# Replacements in a nanobody directed at a SWIM-type domain

The target was the SWIM-type domain-containing protein from Frigoriglobus tundricola.

Target sequence: MSATFTGVLPARKSSKHSAIQWRPVTDDTHVAGVLTIHTDRASVAYTVSEFPTDWPGRGFLLAKETAGTEPESERYSVFCAAAGPWGDTCDCKGFTYKATCKHVDAVRALVGNAWL

Starting nanobody, numbered sequentially along the chain: QVQLQESGGGLVMTGGSLRLSCAVSGRVSSNLNMAWFRQAPGKEREFVSGMRWDGGSTYSADSVKDRFTISRDKTKNTVYLQMNSLKPEDTAVYYCAAYELRRDRLTDTPYLRGYWGQGTQVTVSS

A model of the two together, with the target as the first chain:
Amino acid sequence: MSATFTGVLPARKSSKHSAIQWRPVTDDTHVAGVLTIHTDRASVAYTVSEFPTDWPGRGFLLAKETAGTEPESERYSVFCAAAGPWGDTCDCKGFTYKATCKHVDAVRALVGNAWL
Amino acid sequence: QVQLQESGGGLVMTGGSLRLSCAVSGRVSSNLNMAWFRQAPGKEREFVSGMRWDGGSTYSADSVKDRFTISRDKTKNTVYLQMNSLKPEDTAVYYCAAYELRRDRLTDTPYLRGYWGQGTQVTVSS
Repeated sequence: MSATFTGVLPARKSSKHSAIQWRPVTDDTHVAGVLTIHTDRASVAYTVSEFPTDWPGRGFLLAKETAGTEPESERYSVFCAAAGPWGDTCDCKGFTYKATCKHVDAVRALVGNAWL
Repeated sequence: QVQLQESGGGLVMTGGSLRLSCAVSGRVSSNLNMAWFRQAPGKEREFVSGMRWDGGSTYSADSVKDRFTISRDKTKNTVYLQMNSLKPEDTAVYYCAAYELRRDRLTDTPYLRGYWGQGTQVTVSS
């Protein structure tokens, strides 16, 4: 039976409080676990995998889970810079526009808690 | 595919100012992250200041945030580091750096592409 970890992300000017749930997966060599992000609009689950980087830091791929059998194209890549959170980046529209997003905040929280 | 070349280093007295330049050439995308790092003799390379190429927020290390300012001029494809109130502890080789999060168009596989300049020496005399 897998453990589930929970946390709360800080509020940002453009978003309400967010909560996360993390369920690590140990029986899959490609997937590190399932991250669920709860916002005031929705709860969205992502499978999380790590990809190698040539730059100091860690890269993660968040693949949005769907109810249907067909894969969705909504996948977001997150980079957590070793130099500190200022260097974090995500390829989602929110980060592209605002330089912050729930995906970076959530993954940075997972890394900071050593759950990743 | 992106090349970075620093200039503007040199010898300066304590309390002085210096502006470093980083010429950016090659294929430059809007999501490129730009940064300055520095490395003093016998120390690890450390972050100084950063910004996205397309603009927006800038970030600086606490030790320099009230003295150093990063900026860029898109028409000259150049990133700058304005260094004011320089101290002997600012003596280091300063590196322009860039990185971007990319996806392989054929496989949709993410990767990170990073670039470093050759470095320019800044020496602050007491």

All structures and outcomes here were computed, and binding was never measured.

## Mutant 1: Ala35Leu, Tyr99Phe, Pro110His

In the starting binder, CDR1 residue Ala35 touched target Trp86. In CDR3, Tyr99 lay against target Trp55 and Phe79 and hydrogen-bonded to the Gly87 backbone, while binder Pro110 rested on target Phe51 and Leu61.

The mutant underperformed in silico, so the starting sequence remained the working design. No reliable pose emerged to explain why, although losing the tyrosine hydroxyl or crowding either smaller site may have contributed.

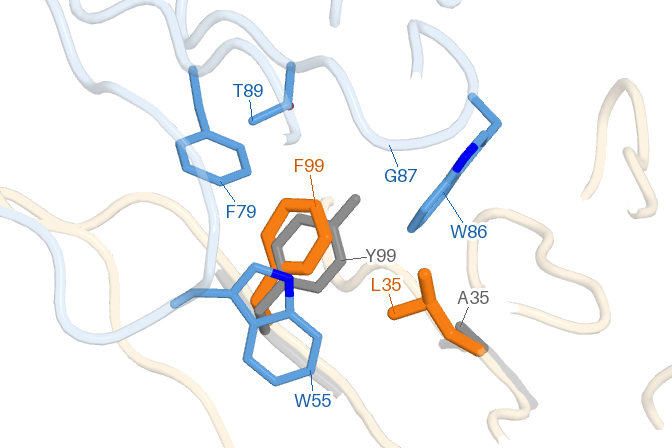
Tyr99Phe and Ala35Leu, with old side chains in gray, new ones in orange, and target residues including Trp55, Phe79 and Trp86 in blue. The close-ups each come from a single predicted structure, whose polar contacts are dashed; only those that persist from model to model count as bonds in the text.

## Mutant 2: Tyr59Trp, Tyr99Pro, Leu101Asn

Binder Tyr59, in CDR2, contacted target Trp86, and Tyr99 met target Trp55, Phe79 and Gly87. CDR3 residue Leu101 sat among target Phe51, Ser77, Thr89 and Cys90.

Predicted affinity decreased sharply. The complex could not be modelled with confidence, but removing both an aromatic ring and a nonpolar side chain from CDR3 plausibly weakened its packing.

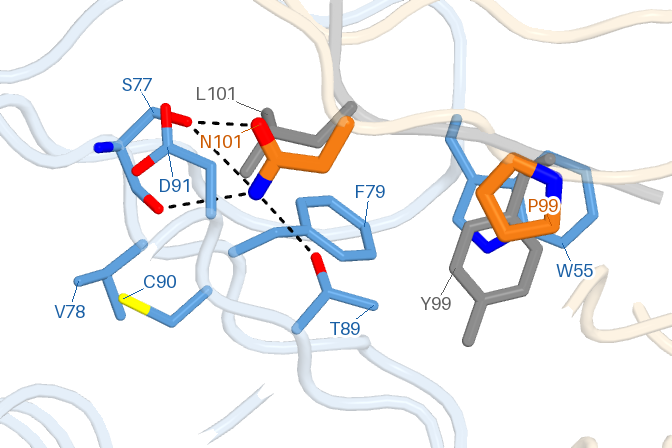
Leu101Asn and Tyr99Pro with target Trp55, Ser77, Phe79 and Thr89.

## Mutant 3: Asn33Val

Binder Asn33, in CDR1, only grazed target Thr89. Valine was predicted to boost binding and entered the working design.

Val33 settled against target Trp86, and binder Arg52 gained contact with target Phe95. A small nonpolar group probably suited the indole ring better than an amide did.

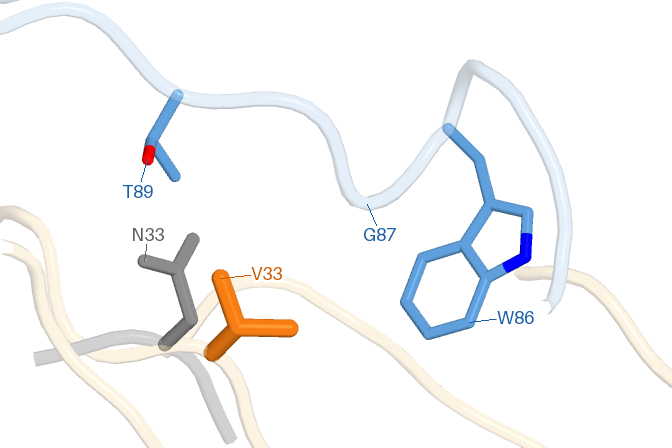
Asn33Val beside target Trp86, Gly87 and Thr89.

## Mutant 4: Tyr115Met

Binder Tyr115, ending CDR3, brushed target Trp55. Predicted binding was essentially unchanged, and tyrosine was retained.

Methionine made equally little contact, although binder Tyr99 now pressed on target Gly87. Position 115 seemed peripheral.

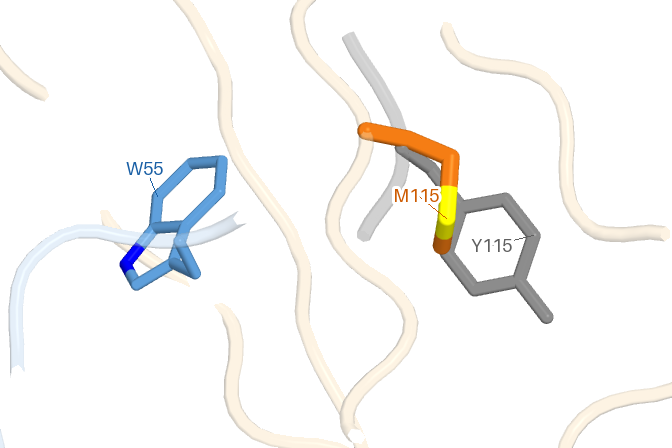
Tyr115Met near target Trp55.

## Mutant 5: Leu101Ile, Arg103Gly, Tyr111Trp

Within CDR3, Leu101 contacted target Ser77, Thr89 and Cys90, and Tyr111 skimmed target Phe51. Binder Arg103 hydrogen-bonded to the target's Arg75 backbone and Ser77, and formed a salt bridge with its Asp91.

The combination was computed to be strongly unfavorable. The pose changed, leaving positions 101 and 103 without lasting contacts and Trp111 still marginal. Losing arginine's polar network was a likely cause, though it was not tested alone.

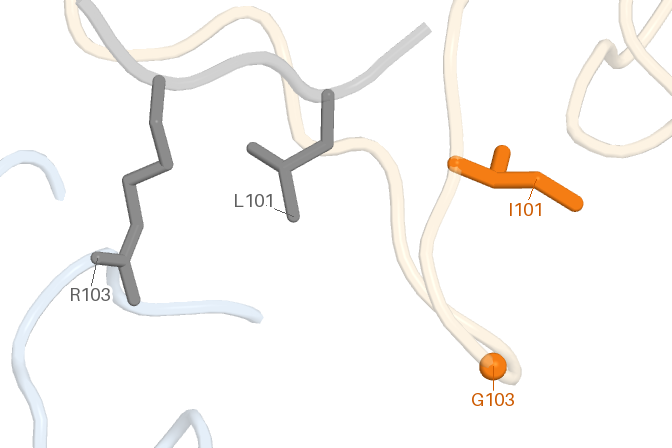
Leu101Ile and Arg103Gly, with the earlier binder overlaid on the mutant's pose.

## Mutant 6: Tyr99Trp, Tyr111Ser

Binder Tyr99 engaged target Trp55, Phe79 and Gly87, whereas Tyr111 scarcely reached target Phe51. Predicted affinity increased, and both replacements were carried forward.

Trp99 kept the earlier contacts, including the hydrogen bond, and also packed against target Trp86 and Gly87. Binder Leu101 gained target Phe79, while framework residues Phe37 and Phe47 left target Trp55 and Ala83, respectively. Ser111 remained peripheral. The broader ring offered a plausible explanation, but the replacements were not separated.

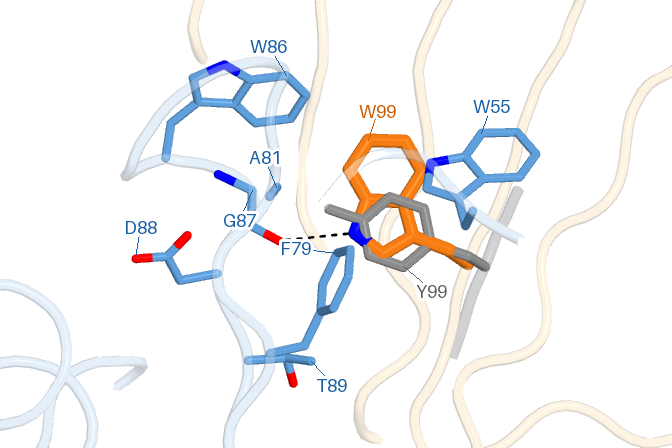
Tyr99Trp among target Trp55, Phe79, Trp86 and Gly87.

## Mutant 7: Trp99Ile

Binder Trp99 spanned target Trp55, Phe79, Trp86 and Gly87. With isoleucine, predicted binding was greatly reduced.

Ile99 still reached both target tryptophans but lost Phe79 and Gly87, and binder Arg52 lost its hydrogen bond to the target's Trp86 backbone. The site apparently preferred a large, flat side chain able to donate a hydrogen bond.

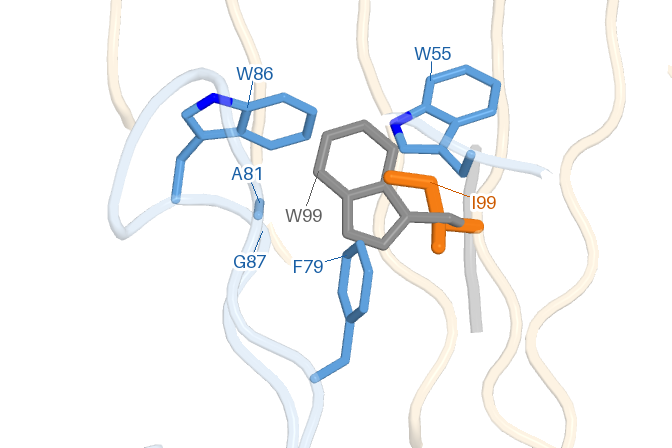
Trp99Ile with target Trp55, Phe79, Trp86 and Gly87.

## Mutant 8: Ala35Trp, Leu101Asn, Ser111Met

Binder Ala35 and Ser111 lightly touched target Trp86 and Phe51, respectively. Leu101 lay across target strand residues Ser77 to Phe79 and loop residues Thr89 and Cys90.

This mutant underperformed the working design by a wide margin in silico. Its placement was too uncertain to interpret, leaving bulk at 35 and polarity at 101 as possible causes.

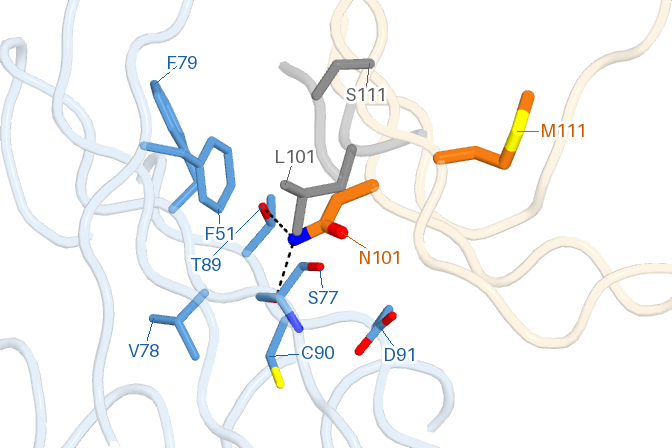
Leu101Asn and Ser111Met with target Phe51, Ser77, Phe79 and Cys90.

## Mutant 9: Leu101Thr, Ser111Tyr

Binder Leu101 bridged that same target strand and loop, while Ser111 sat at the edge of target Phe51. The pair was predicted to diminish binding substantially.

Thr101 hydrogen-bonded to target Thr89 but packed only against Phe79, and binder Arg103 lost its bond to target Ser77. Tyr111 made little contact. The new hydrogen bond probably could not compensate for leucine's lost nonpolar surface.

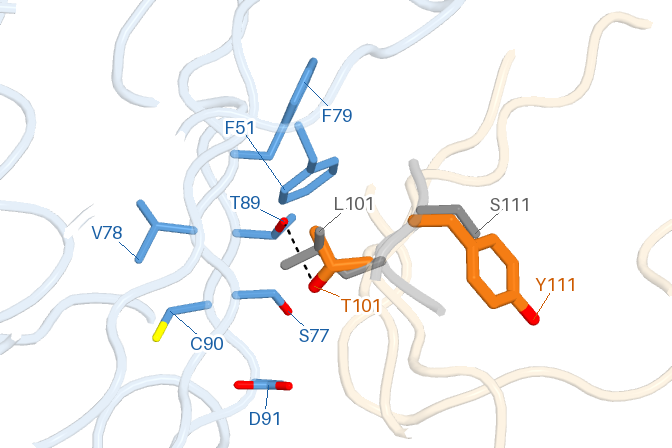
Leu101Thr and Ser111Tyr with target Phe51, Phe79 and Thr89.

## Mutant 10: Pro110Leu

Binder Pro110 rested on target strand residues Phe51 and Leu61. Its replacement brought a large decrease in predicted affinity.

Leu110 contacted target Ser77 instead, and binder Arg103 lost its bonds to target Arg75, Ser77 and Asp91. Proline's rigid ring likely both covered a hydrophobic patch and held CDR3 in a shape that positioned the arginine.

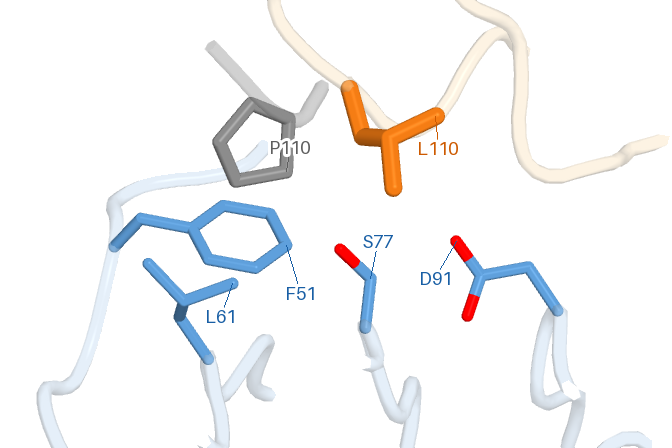
Pro110Leu with target Phe51, Leu61, Ser77 and Asp91.

## Mutant 11: Tyr59His

Binder Tyr59 leaned on target Trp86. Histidine left predicted binding about the same and was not adopted.

His59 preserved the contact, suggesting that a smaller aromatic ring sufficed here.

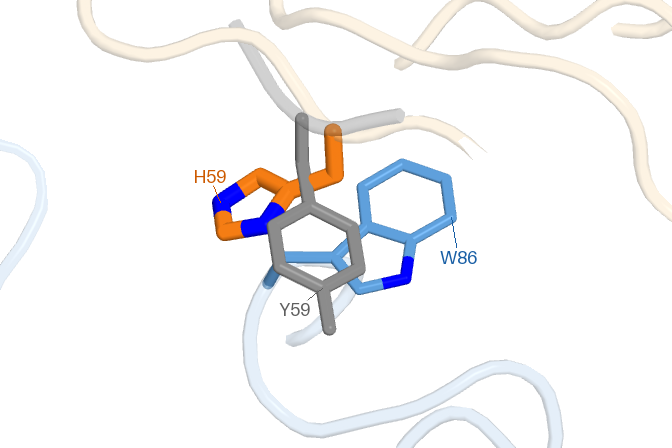
Tyr59His beside target Trp86.

## Mutant 12: Leu112Ser

Binder Leu112, in CDR3, nestled among target Thr53, Trp55 and Phe79. Serine was computed to be highly unfavorable.

Ser112 kept target Thr53 and Phe79 but no longer reached Trp55, and binder Arg52 lost its bond to the target's Trp86 backbone. A short polar group probably left this aromatic surface poorly covered.

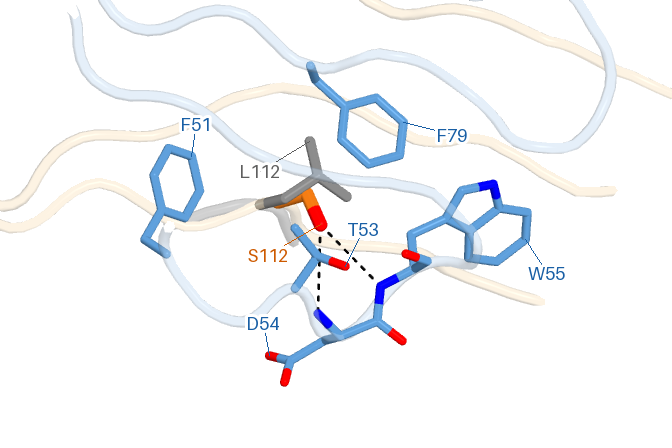
Leu112Ser with target Thr53, Trp55 and Phe79.

## Mutant 13: Asn31Thr, Trp99Ser

Binder Asn31, in CDR1, hydrogen-bonded to the target's Cys90 backbone and Thr96. Trp99 covered target Trp55, Phe79, Trp86 and Gly87. Predicted binding was markedly reduced.

Thr31 only brushed target Thr89, and Ser99 retained only target Trp55. Binder Ala35 and Phe37 also met that tryptophan, but apparently could not substitute for the missing indole.

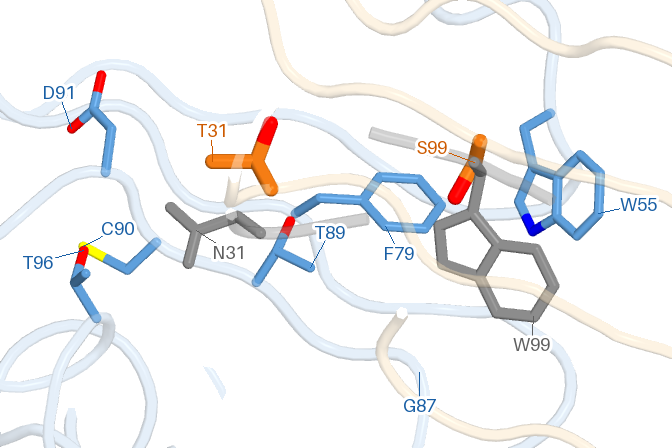
Trp99Ser and Asn31Thr with target Trp55, Phe79, Thr89 and Thr96.

## Mutant 14: Asn31Thr, Gly55Ile, Ala97Gly

Binder Asn31 bonded to target Cys90 and Thr96, CDR2 residue Gly55 had no consistent partner, and CDR3 residue Ala97 touched target Trp55. The mutant outperformed the working design in silico and took its place.

Ile55 reached across target Thr96, Tyr97, Lys98 and Ala99. Binder Thr31 packed against target Thr89 and Asp91, its backbone hydrogen-bonding to the former. Gly97 largely gave up target Trp55, which binder Phe37 now contacted. Covering a new patch at the end of a target helix may have helped, but no single replacement could be credited.

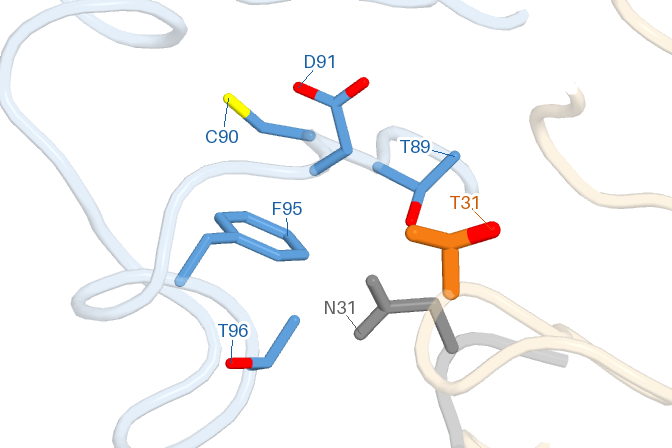
Asn31Thr with target Thr89, Cys90, Asp91 and Thr96.

## Mutant 15: Thr31Asn, Trp99Pro

Binder Thr31 contacted target Thr89 and Asp91, and Trp99 occupied the target's aromatic cluster. Predicted affinity decreased.

Asn31 made only glancing contacts, Pro99 kept only target Trp55, and binder Ile55 lost target Thr96. Removing the indole was again a likely cost, though the contacts did not explain why the penalty was milder than for other replacements of Trp99.

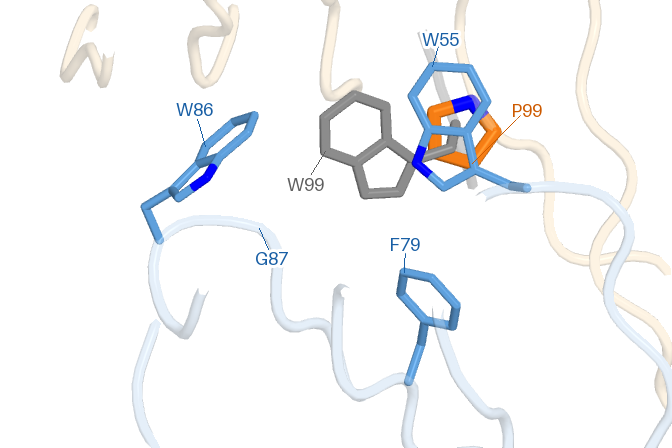
Trp99Pro with target Trp55, Phe79, Trp86 and Gly87.

## Mutant 16: Thr31Val, Ala98Lys

Binder Thr31 lay against target Thr89 and Asp91, while Ala98, in CDR3, grazed target Trp55. Together, the replacements were predicted to diminish binding severely.

Neither new residue held a stable target contact, and binder Ile55 slipped off target Thr96. Valine lacked threonine's hydroxyl, and the long, charged lysine may have disturbed the base of CDR3; either could have mattered.

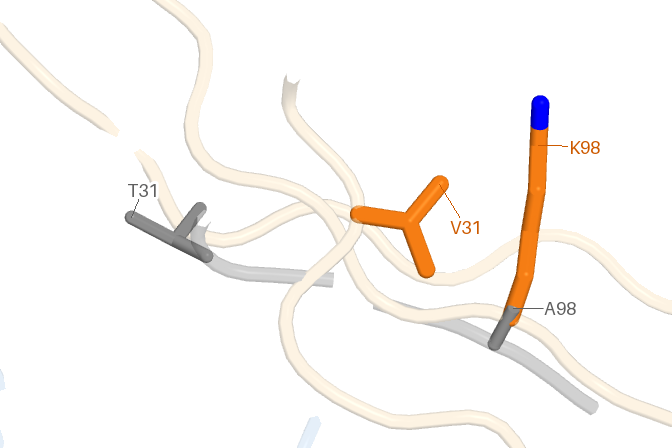
Thr31Val and Ala98Lys, with the earlier binder overlaid on the mutant's pose.

## Mutant 17: Thr31Arg, Arg103Tyr

Binder Thr31 touched target Thr89 and Asp91, and Arg103 bonded to target Arg75, Ser77 and Asp91. The pair was computed to be unfavorable.

Arg31 met target Asp91 without forming a salt bridge, Tyr103 merely leaned on target Arg75, and binder Ile55 lost most of its patch. Arg103's polar bonds seemed worth more than relief from the nearby positive charge of target Arg75.

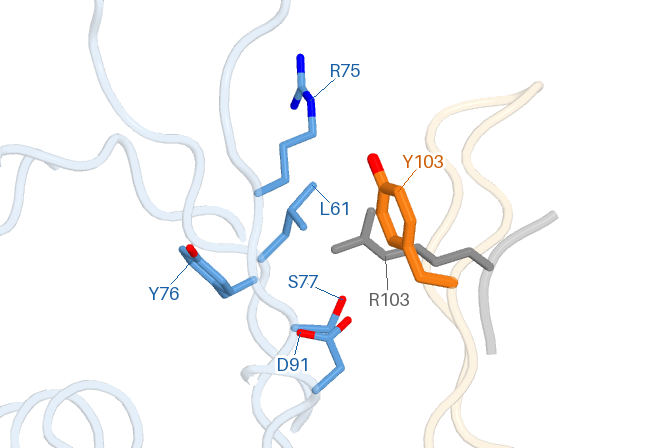
Arg103Tyr with target Arg75, Ser77 and Asp91.

## The final design

Mutant 14 was the best overall, with predicted binding greatly improved over the start. It carried Asn31Thr, Asn33Val, Gly55Ile, Ala97Gly, Tyr99Trp and Tyr111Ser.

Final sequence: QVQLQESGGGLVMTGGSLRLSCAVSGRVSSTLVMAWFRQAPGKEREFVSGMRWDIGSTYSADSVKDRFTISRDKTKNTVYLQMNSLKPEDTAVYYCGAWELRRDRLTDTPSLRGYWGQGTQVTVSS

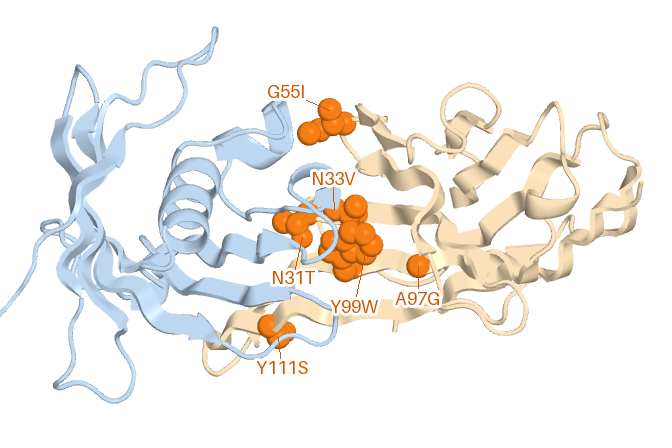
The final complex, with the target in pale blue, the binder in pale orange, and side chains that differ from the start as orange spheres.

## What the predictions favored

The predictions favored a binder whose CDR3 covered the target's aromatic surface. Tryptophan at binder position 99 reached target Trp55, Phe79 and Trp86 while bonding to Gly87. Leucines at binder positions 101 and 112 and proline at 110 extended this nonpolar packing. Beside it, binder Arg103 and Asp108 paired with target Asp91 and Arg75, respectively.

Elsewhere on the binder, valine was preferred to asparagine at 33, although its contact with target Trp86 did not persist in the final model. Thr31, Ile55 and Gly97 were favored as a group. Position 59 tolerated histidine, and 115 tolerated methionine.

The predictions argued most directly against a nonaromatic residue at binder position 99, leucine at 110 and serine at 112. Combined replacements also cautioned against polar residues at 101, losing Arg103, bulk at 35 and lysine at 98.